Side-chain changes in a minibinder against an Rrf2 family regulator

The target is a bacterial Rrf2 family transcriptional regulator.

Target sequence: MKLTQRADYGIAAVLYLSQKNEAHRSSLDEISRSTEIPEEFLRKIFQILVKSGIIDSFKGRGGGVSLARSPKDITIAEIIEPLEGEMGLVRGLRKEERCPRSSECRASSFWRKTQRNFLQILDRTSIKDLIEGGKQNARKS

Starting binder sequence: GDEEDKEAARAILQAAFEETKAQRDNKDPEAVKRLAKRRARRVAREFGLDLDDEVLDFFAFFGRLGYRFYGNFEVFSKVFRDAWNQ

All structures and binding outcomes here are computed predictions, not measurements.

1. The first design combines L49D and W84T. In the starting binder, loop residue Leu49 rests against the target's Arg106 and Phe110, and Trp84 in helix 4 lies on the target's Asn117. The pair scores below the start, which remains the parent, the best design so far and the base for the next mutation. Asp49 now touches the target's Trp111, and Thr84 has no lasting contact. Binder Glu54 reaches target Leu93, while binder Asp5 loses its salt bridge to target Lys113. Both mutations remove nonpolar surface, a plausible cost, but their effects cannot be separated.

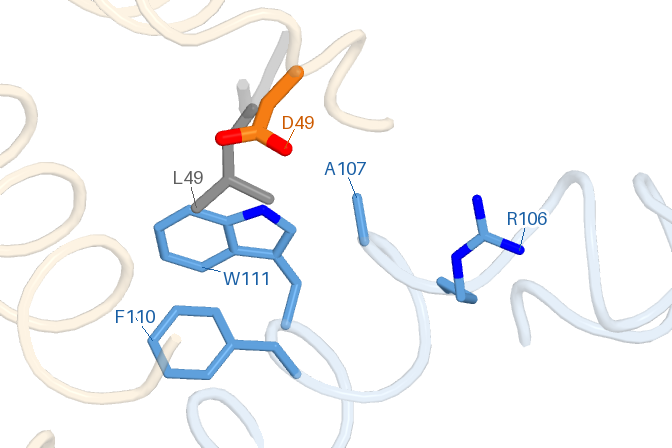
L49D beside target Arg106, Ala107, Phe110 and Trp111, with the old side chain gray, the new one orange and the target's residues blue. Each close-up shows one of several predicted models, with close polar atoms joined by dashes; the text counts only contacts that most of the models share.

2. G1S and Q86E change the two ends of the binder. Gly1 has no regular partner on the target, while Gln86 leans on the target's Arg124. The predicted effect is positive, and both mutations pass into the new parent. Glu86 forms a salt bridge with Arg124 and a hydrogen bond to target Gln120, although binder Phe47 loses its backbone hydrogen bond to target Arg106. Ser1 stays off the interface, so the new charge pair is the likelier explanation, but neither mutation is tested alone.

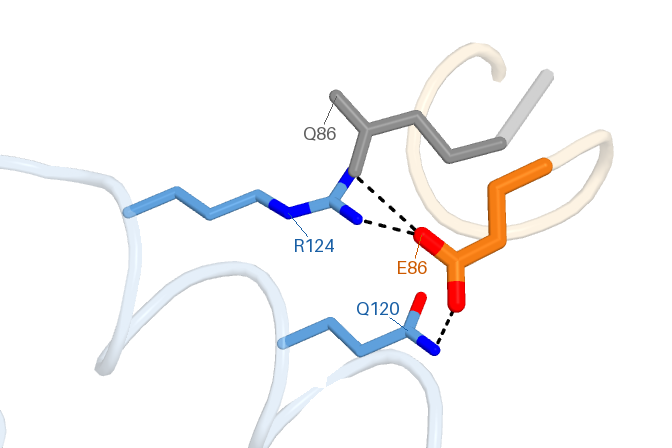
Q86E with the target's Gln120 and Arg124.

3. D5V replaces an aspartate in binder helix 1 that forms a salt bridge with the target's Arg106 and touches its Phe110. This design ranks lower than the parent. Val5 contacts target Phe110 and Lys113, and binder Ala8 also reaches Phe110. Valine cannot pair with a positive charge, and the extra nonpolar contact apparently does not repay the lost salt bridge.

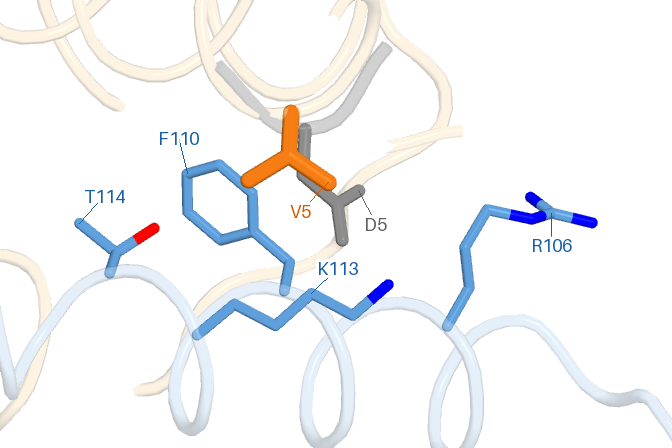
D5V among target Arg106, Phe110, Lys113 and Thr114.

4. In binder helix 3, Arg64 makes a salt bridge with the target's Asp8, and R64Y puts a neutral aromatic side chain in its place. Predicted binding is weaker than the parent's. Tyr64 lies against Asp8 and hydrogen-bonds to it, binder Arg68 takes over the salt bridge, and the Phe47 backbone bond returns. Even with those replacements, the acidic target residue seems better served by a positive charge at position 64.

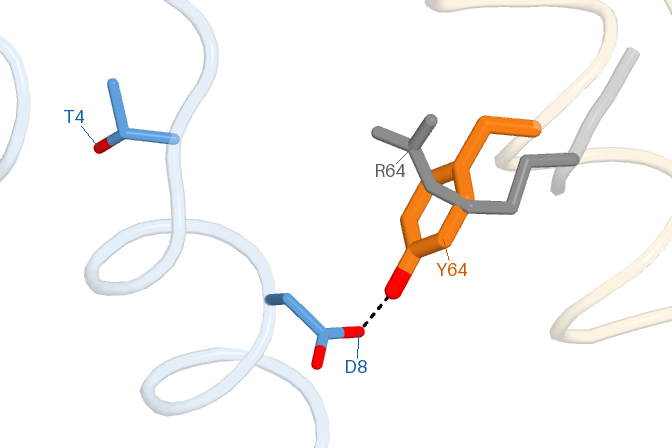
R64Y next to the target's Thr4 and Asp8.

5. D5L returns to the helix 1 aspartate that pairs with target Arg106 and sits on target Phe110. The design scores far below the parent. Leu5 keeps only the Phe110 contact. As with valine, the missing negative charge is the likely cost. Leucine also lacks valine's contact with target Lys113, though that may not explain the whole difference.

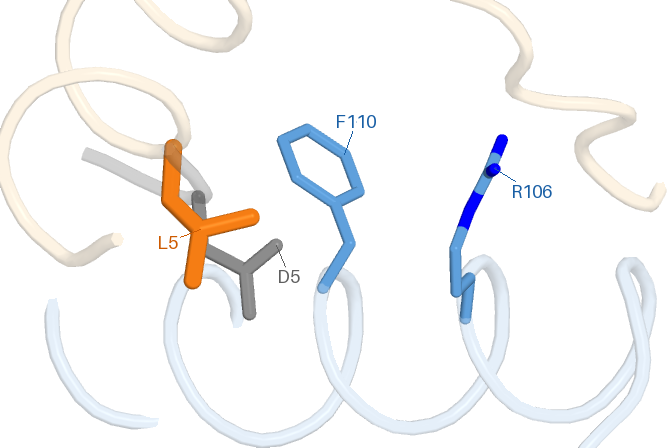
D5L with target Arg106 and Phe110.

6. E86T shortens the binder's last residue, which hydrogen-bonds to target Gln120 and forms a salt bridge with target Arg124. The result is a poorer predicted binder than the parent. Thr86 only grazes Arg124, while binder Phe47 regains its backbone bond to target Arg106. Threonine has neither the reach nor the charge of glutamate, which supports the idea that Glu86 contributes in design 2.

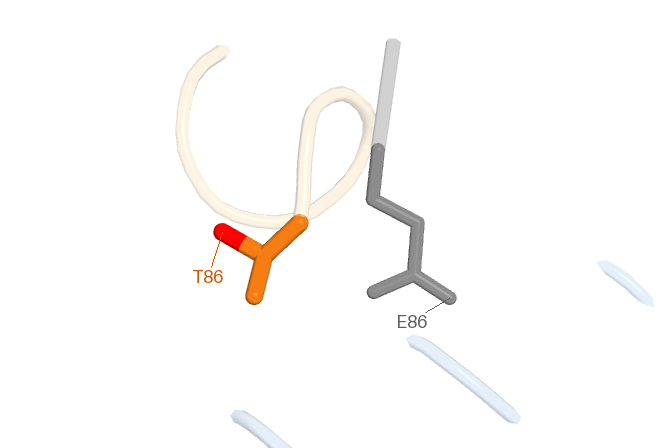
E86T, with the old binder laid onto the new pose and no target residue near enough to draw.

7. F80W enlarges a ring in binder helix 4 that sits against the target's Phe118 and Ile121. It ranks about level with the parent, so Phe80 stays. Trp80 keeps both contacts, extends to target Thr114 and Asn117, and makes a backbone hydrogen bond to Asn117. The Phe47 backbone bond also reappears. There seems to be room for the larger ring, but a wider footprint brings no clear advantage.

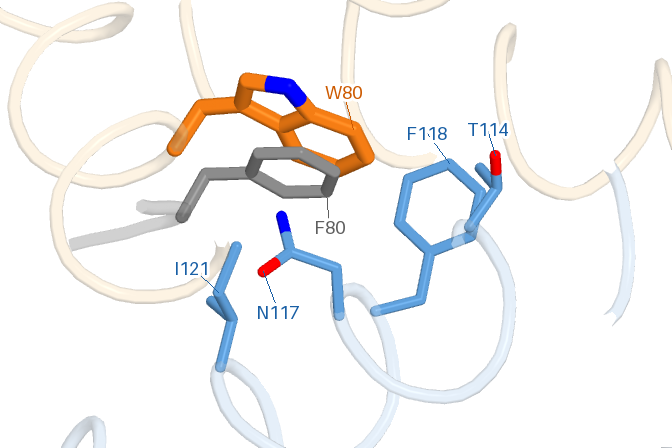
F80W alongside target Thr114, Asn117, Phe118 and Ile121.

8. Phe62, in binder helix 3, nestles against the target's Phe118, Ile121 and Leu122, and F62D swaps it for a short acid. Predicted binding is much weaker than the parent's. The variant cannot be placed reliably on the target, so its contacts are unknown. The probable cause is that it removes a hydrophobic anchor and puts a charge on a surface that offers little to replace the surrounding water.

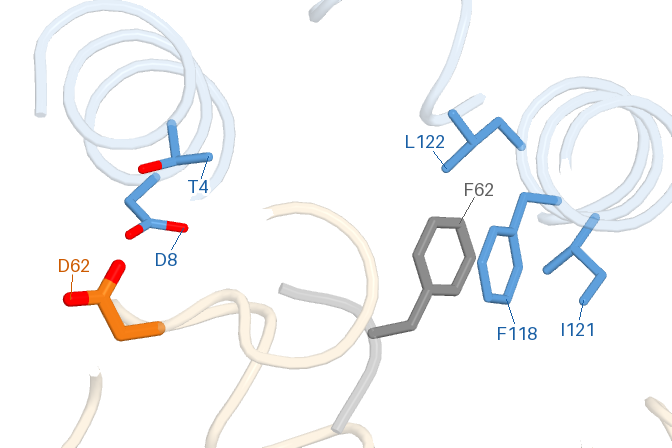
F62D laid onto the earlier design's pose, with target Thr4, Asp8, Phe118, Ile121 and Leu122.

9. Y70L changes a tyrosine in binder helix 3 that lies over the target's Gly133. The predicted effect is negative. Leu70 still touches Gly133, adds target Leu130, and makes a backbone hydrogen bond to target Asn137, so the contacts do not explain the drop. A flat ring may simply cover the backbone around a glycine better than a branched side chain does.

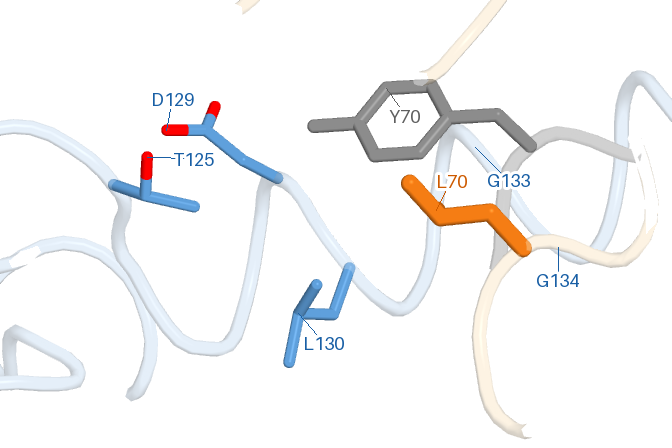
Y70L near target Thr125, Asp129, Leu130, Gly133 and Gly134.

10. F62V puts a small hydrophobic residue where the binder's ring meets target Phe118, Ile121 and Leu122. It scores below the parent. Val62 reaches only Phe118. The penalty is milder than with aspartate, suggesting that nonpolar character helps here but that the side chain must also be large enough to span the patch.

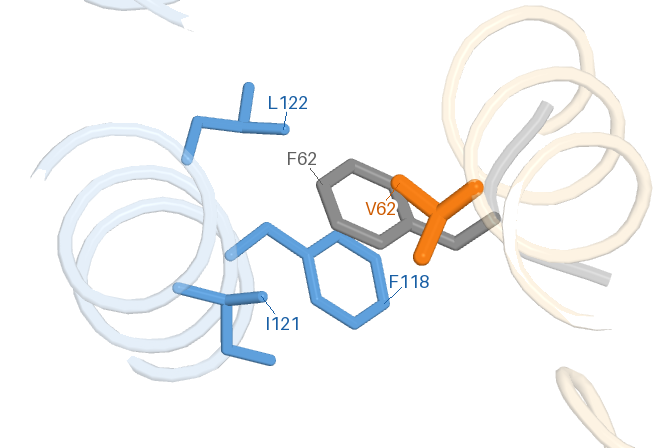
F62V facing the target's Phe118, Ile121 and Leu122.

11. Val55 in binder helix 3 touches the target's Trp111, and V55M makes that side chain longer and more flexible. Predicted binding is essentially unchanged, and the parent keeps valine. Met55 touches the same tryptophan and finds no new partner, so either nonpolar side chain appears adequate.

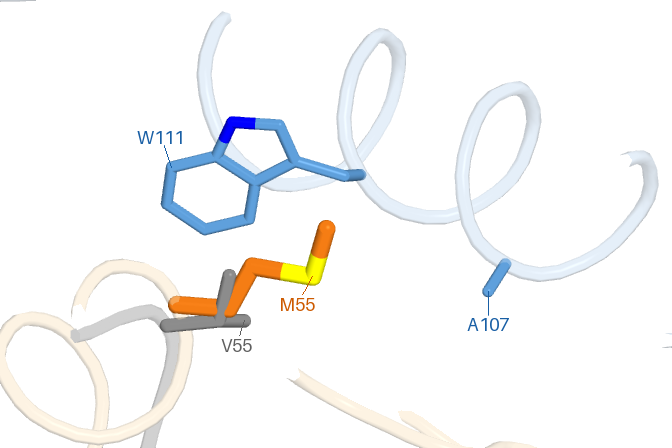
V55M with target Ala107 and Trp111.

12. F58V trims a ring in binder helix 3 that contacts the target's Leu3, Met87, Trp111 and Phe118. The design ranks higher and becomes the parent. Val58 keeps Trp111 and Phe118 and meets target Leu89 in place of Leu3 and Met87, while binder Phe47 recovers its backbone bond to target Arg106. Perhaps the ring is bulkier than this site needs, and valine lets the helix settle more comfortably. The same substitution has the opposite effect at position 62, only a turn away.

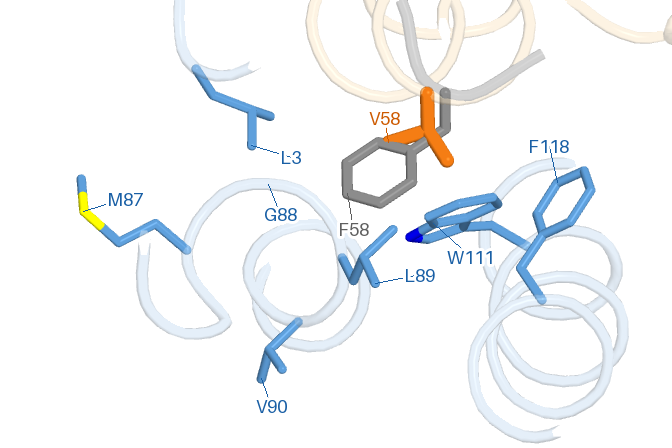
F58V among target Leu3, Met87, Gly88, Leu89, Val90, Trp111 and Phe118.

13. L49I moves the branch point of the binder loop residue that now contacts target Arg106, Ala107 and Phe110. This is a poorer predicted binder than the parent. Ile49 keeps the same partners, but farther away binder Leu65 leaves target Ile76, binder Phe69 leaves target Leu130, and binder Trp84 loses a backbone hydrogen bond to target Asn117. Branching closer to the backbone may alter the loop enough to shift how the whole binder sits.

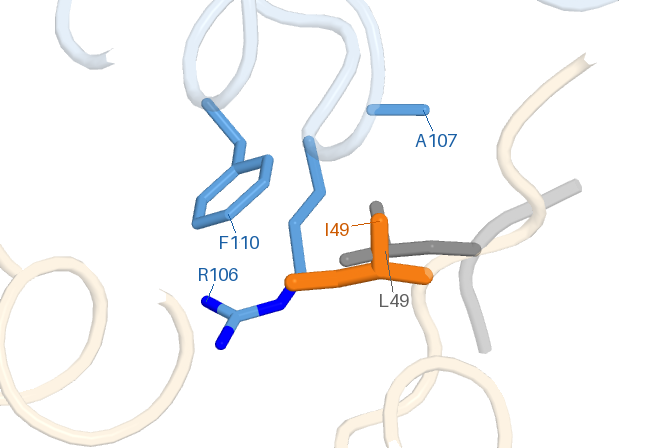
L49I against target Arg106, Ala107 and Phe110.

14. D2E lengthens an acidic residue at the start of binder helix 1 that just brushes the target's Lys113. The design scores about the same as the parent and is not carried forward. Glu2 makes equally marginal contact with the lysine, so the extra reach seems to offer little.

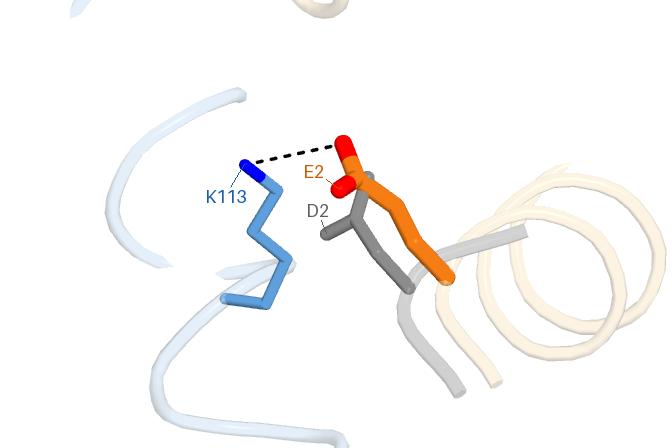
D2E beside the target's Lys113.

15. F69V removes a ring in binder helix 3 that touches target Ile11, Leu15 and Leu130, at a position whose backbone hydrogen-bonds to that of target Gly134. The predicted effect is roughly neutral, and the parent stays as it is. Val69 contacts target Asp129 and Leu130, and binder Arg68 gains a hydrogen bond to the Leu130 backbone. Meanwhile binder Leu65 loses target Ile76, and binder Tyr70 loses target Leu130 and Gly133. This end of the helix may find an alternative arrangement of similar quality.

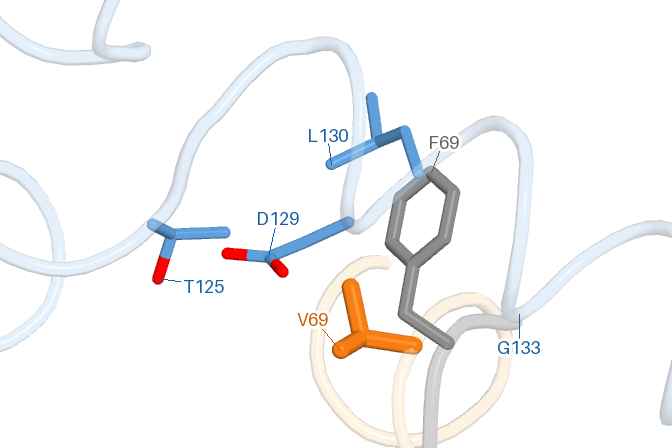
F69V, with the old binder laid onto the new pose, near target Thr125, Asp129, Leu130 and Gly133.

16. A9I and E86Q come together. Ala9 in binder helix 1 sits on target Phe110, and in this parent Glu86 only skims target Gln120 and Arg124. The combination ranks lower. Ile9 reaches target Thr114 as well as Phe110, and Gln86 lies against Arg124 with a hydrogen bond. On the binder, Ala8 gains contact with Phe110 while Ile12 loses it, Phe59 leaves Thr114, and Phe80 loses a backbone bond to target Asn117. Crowding at position 9, the lost charge at 86, or both could be responsible.

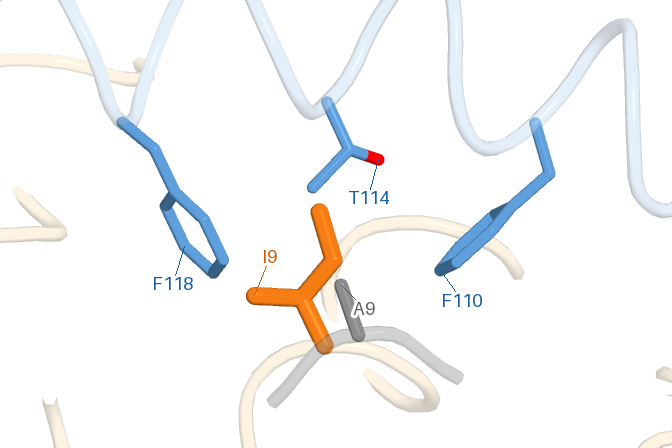
A9I with target Phe110, Thr114 and Phe118.

17. F59V and F62P replace two rings in binder helix 3. Phe59 contacts the target's Phe110, Thr114 and Phe118, and Phe62 covers its Phe118, Ile121 and Leu122. The design ranks far lower than the parent, and no dependable bound structure emerges. Much of the central hydrophobic surface is gone, and proline probably distorts the helix as well, although the share of each mutation is unknown.

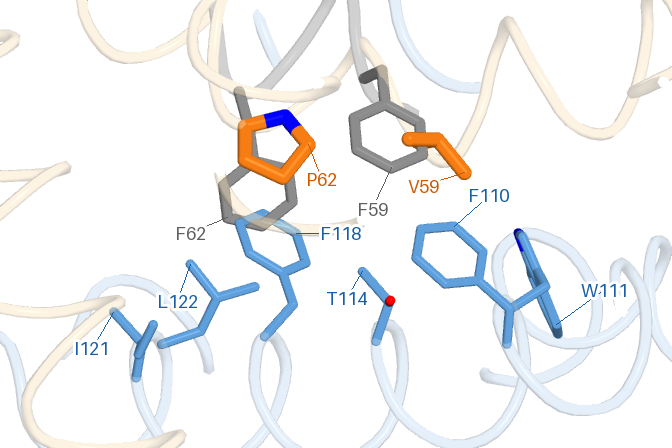
F59V and F62P with target Phe110, Trp111, Thr114, Phe118, Ile121 and Leu122.

18. F69Y adds a hydroxyl to the binder ring that lies against target Ile11, Leu15 and Leu130, where the backbone also bonds to target Gly134. Predicted binding is stronger, and this design becomes the parent. Tyr69 keeps exactly those interactions, so the contacts do not account for the gain. The hydroxyl might suit a partly exposed edge of the interface, which would also fit the tolerance for valine here.

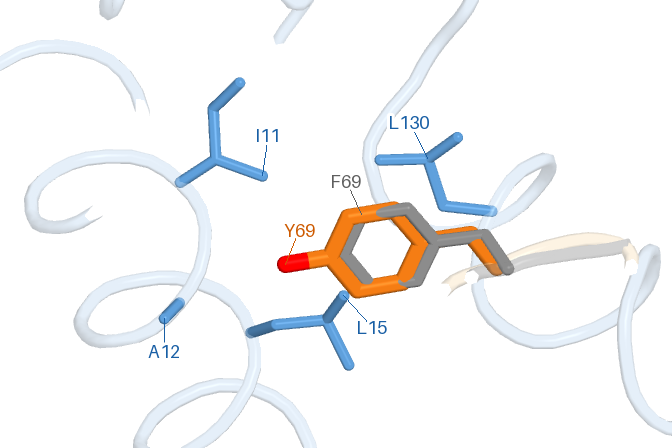
F69Y beside target Ile11, Ala12, Leu15 and Leu130.

19. F62Y makes the same addition to the binder ring covering target Phe118, Ile121 and Leu122. It scores below the parent, so Phe62 is retained. Tyr62 keeps those contacts and hydrogen-bonds to the Phe118 backbone, while a backbone bond to target Asn117 passes from binder Trp84 to Ala83. Fitting a polar group into this nonpolar patch probably costs more than the new hydrogen bond returns.

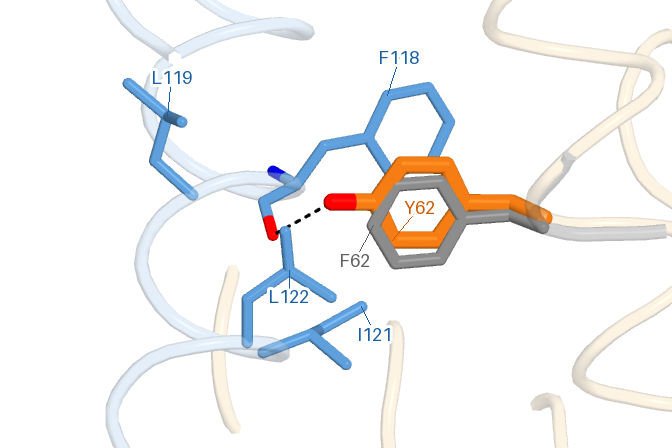
F62Y with target Phe118, Leu119, Ile121 and Leu122.

The best design overall is design 18, which carries G1S, F58V, F69Y and Q86E. It is a far better predicted binder than the start, and its interface is modelled with confidence.

Final binder sequence: SDEEDKEAARAILQAAFEETKAQRDNKDPEAVKRLAKRRARRVAREFGLDLDDEVLDVFAFFGRLGYRYYGNFEVFSKVFRDAWNE

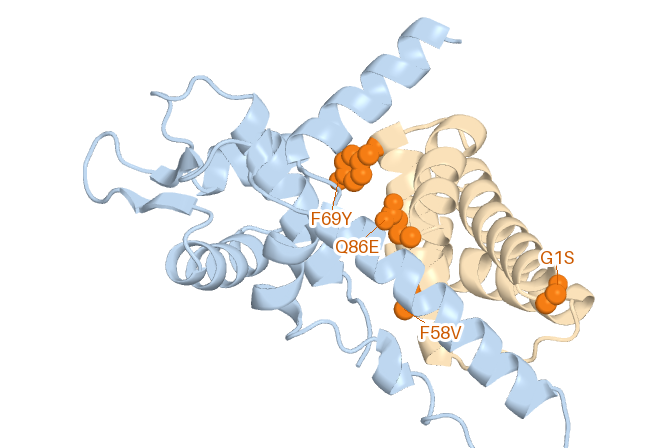
The whole final complex, with the target pale blue, the binder pale orange and the side chains that differ from the start as orange spheres.

Against this target, the predictions favor a hydrophobic face on binder helix 3, sized position by position. Phenylalanine at 62, over target Phe118, Ile121 and Leu122, outranks the smaller, charged and hydroxylated alternatives tried. Position 58 prefers valine to phenylalanine, 55 accepts valine or methionine, and tyrosine is favored at 69 and 70. Binder Phe59, Phe61 and Leu65 complete this face, though none is tested alone. On either side, binder Ala9, Ile12, Leu49 and Leu51 gather around target Phe110, while helix 4 brings Trp84 and either phenylalanine or tryptophan at 80 to the surface around target Asn117.

Around that core, the predictions favor complementary charges: binder Asp5 near target Arg106 and Lys113, binder Arg64 opposite target Asp8, and binder Glu86 beside target Arg124. The changes they advise against are neutralizing those charges, shrinking Phe62 or making it polar, replacing Leu49 with isoleucine or Tyr70 with leucine, and probably placing proline in the middle of helix 3.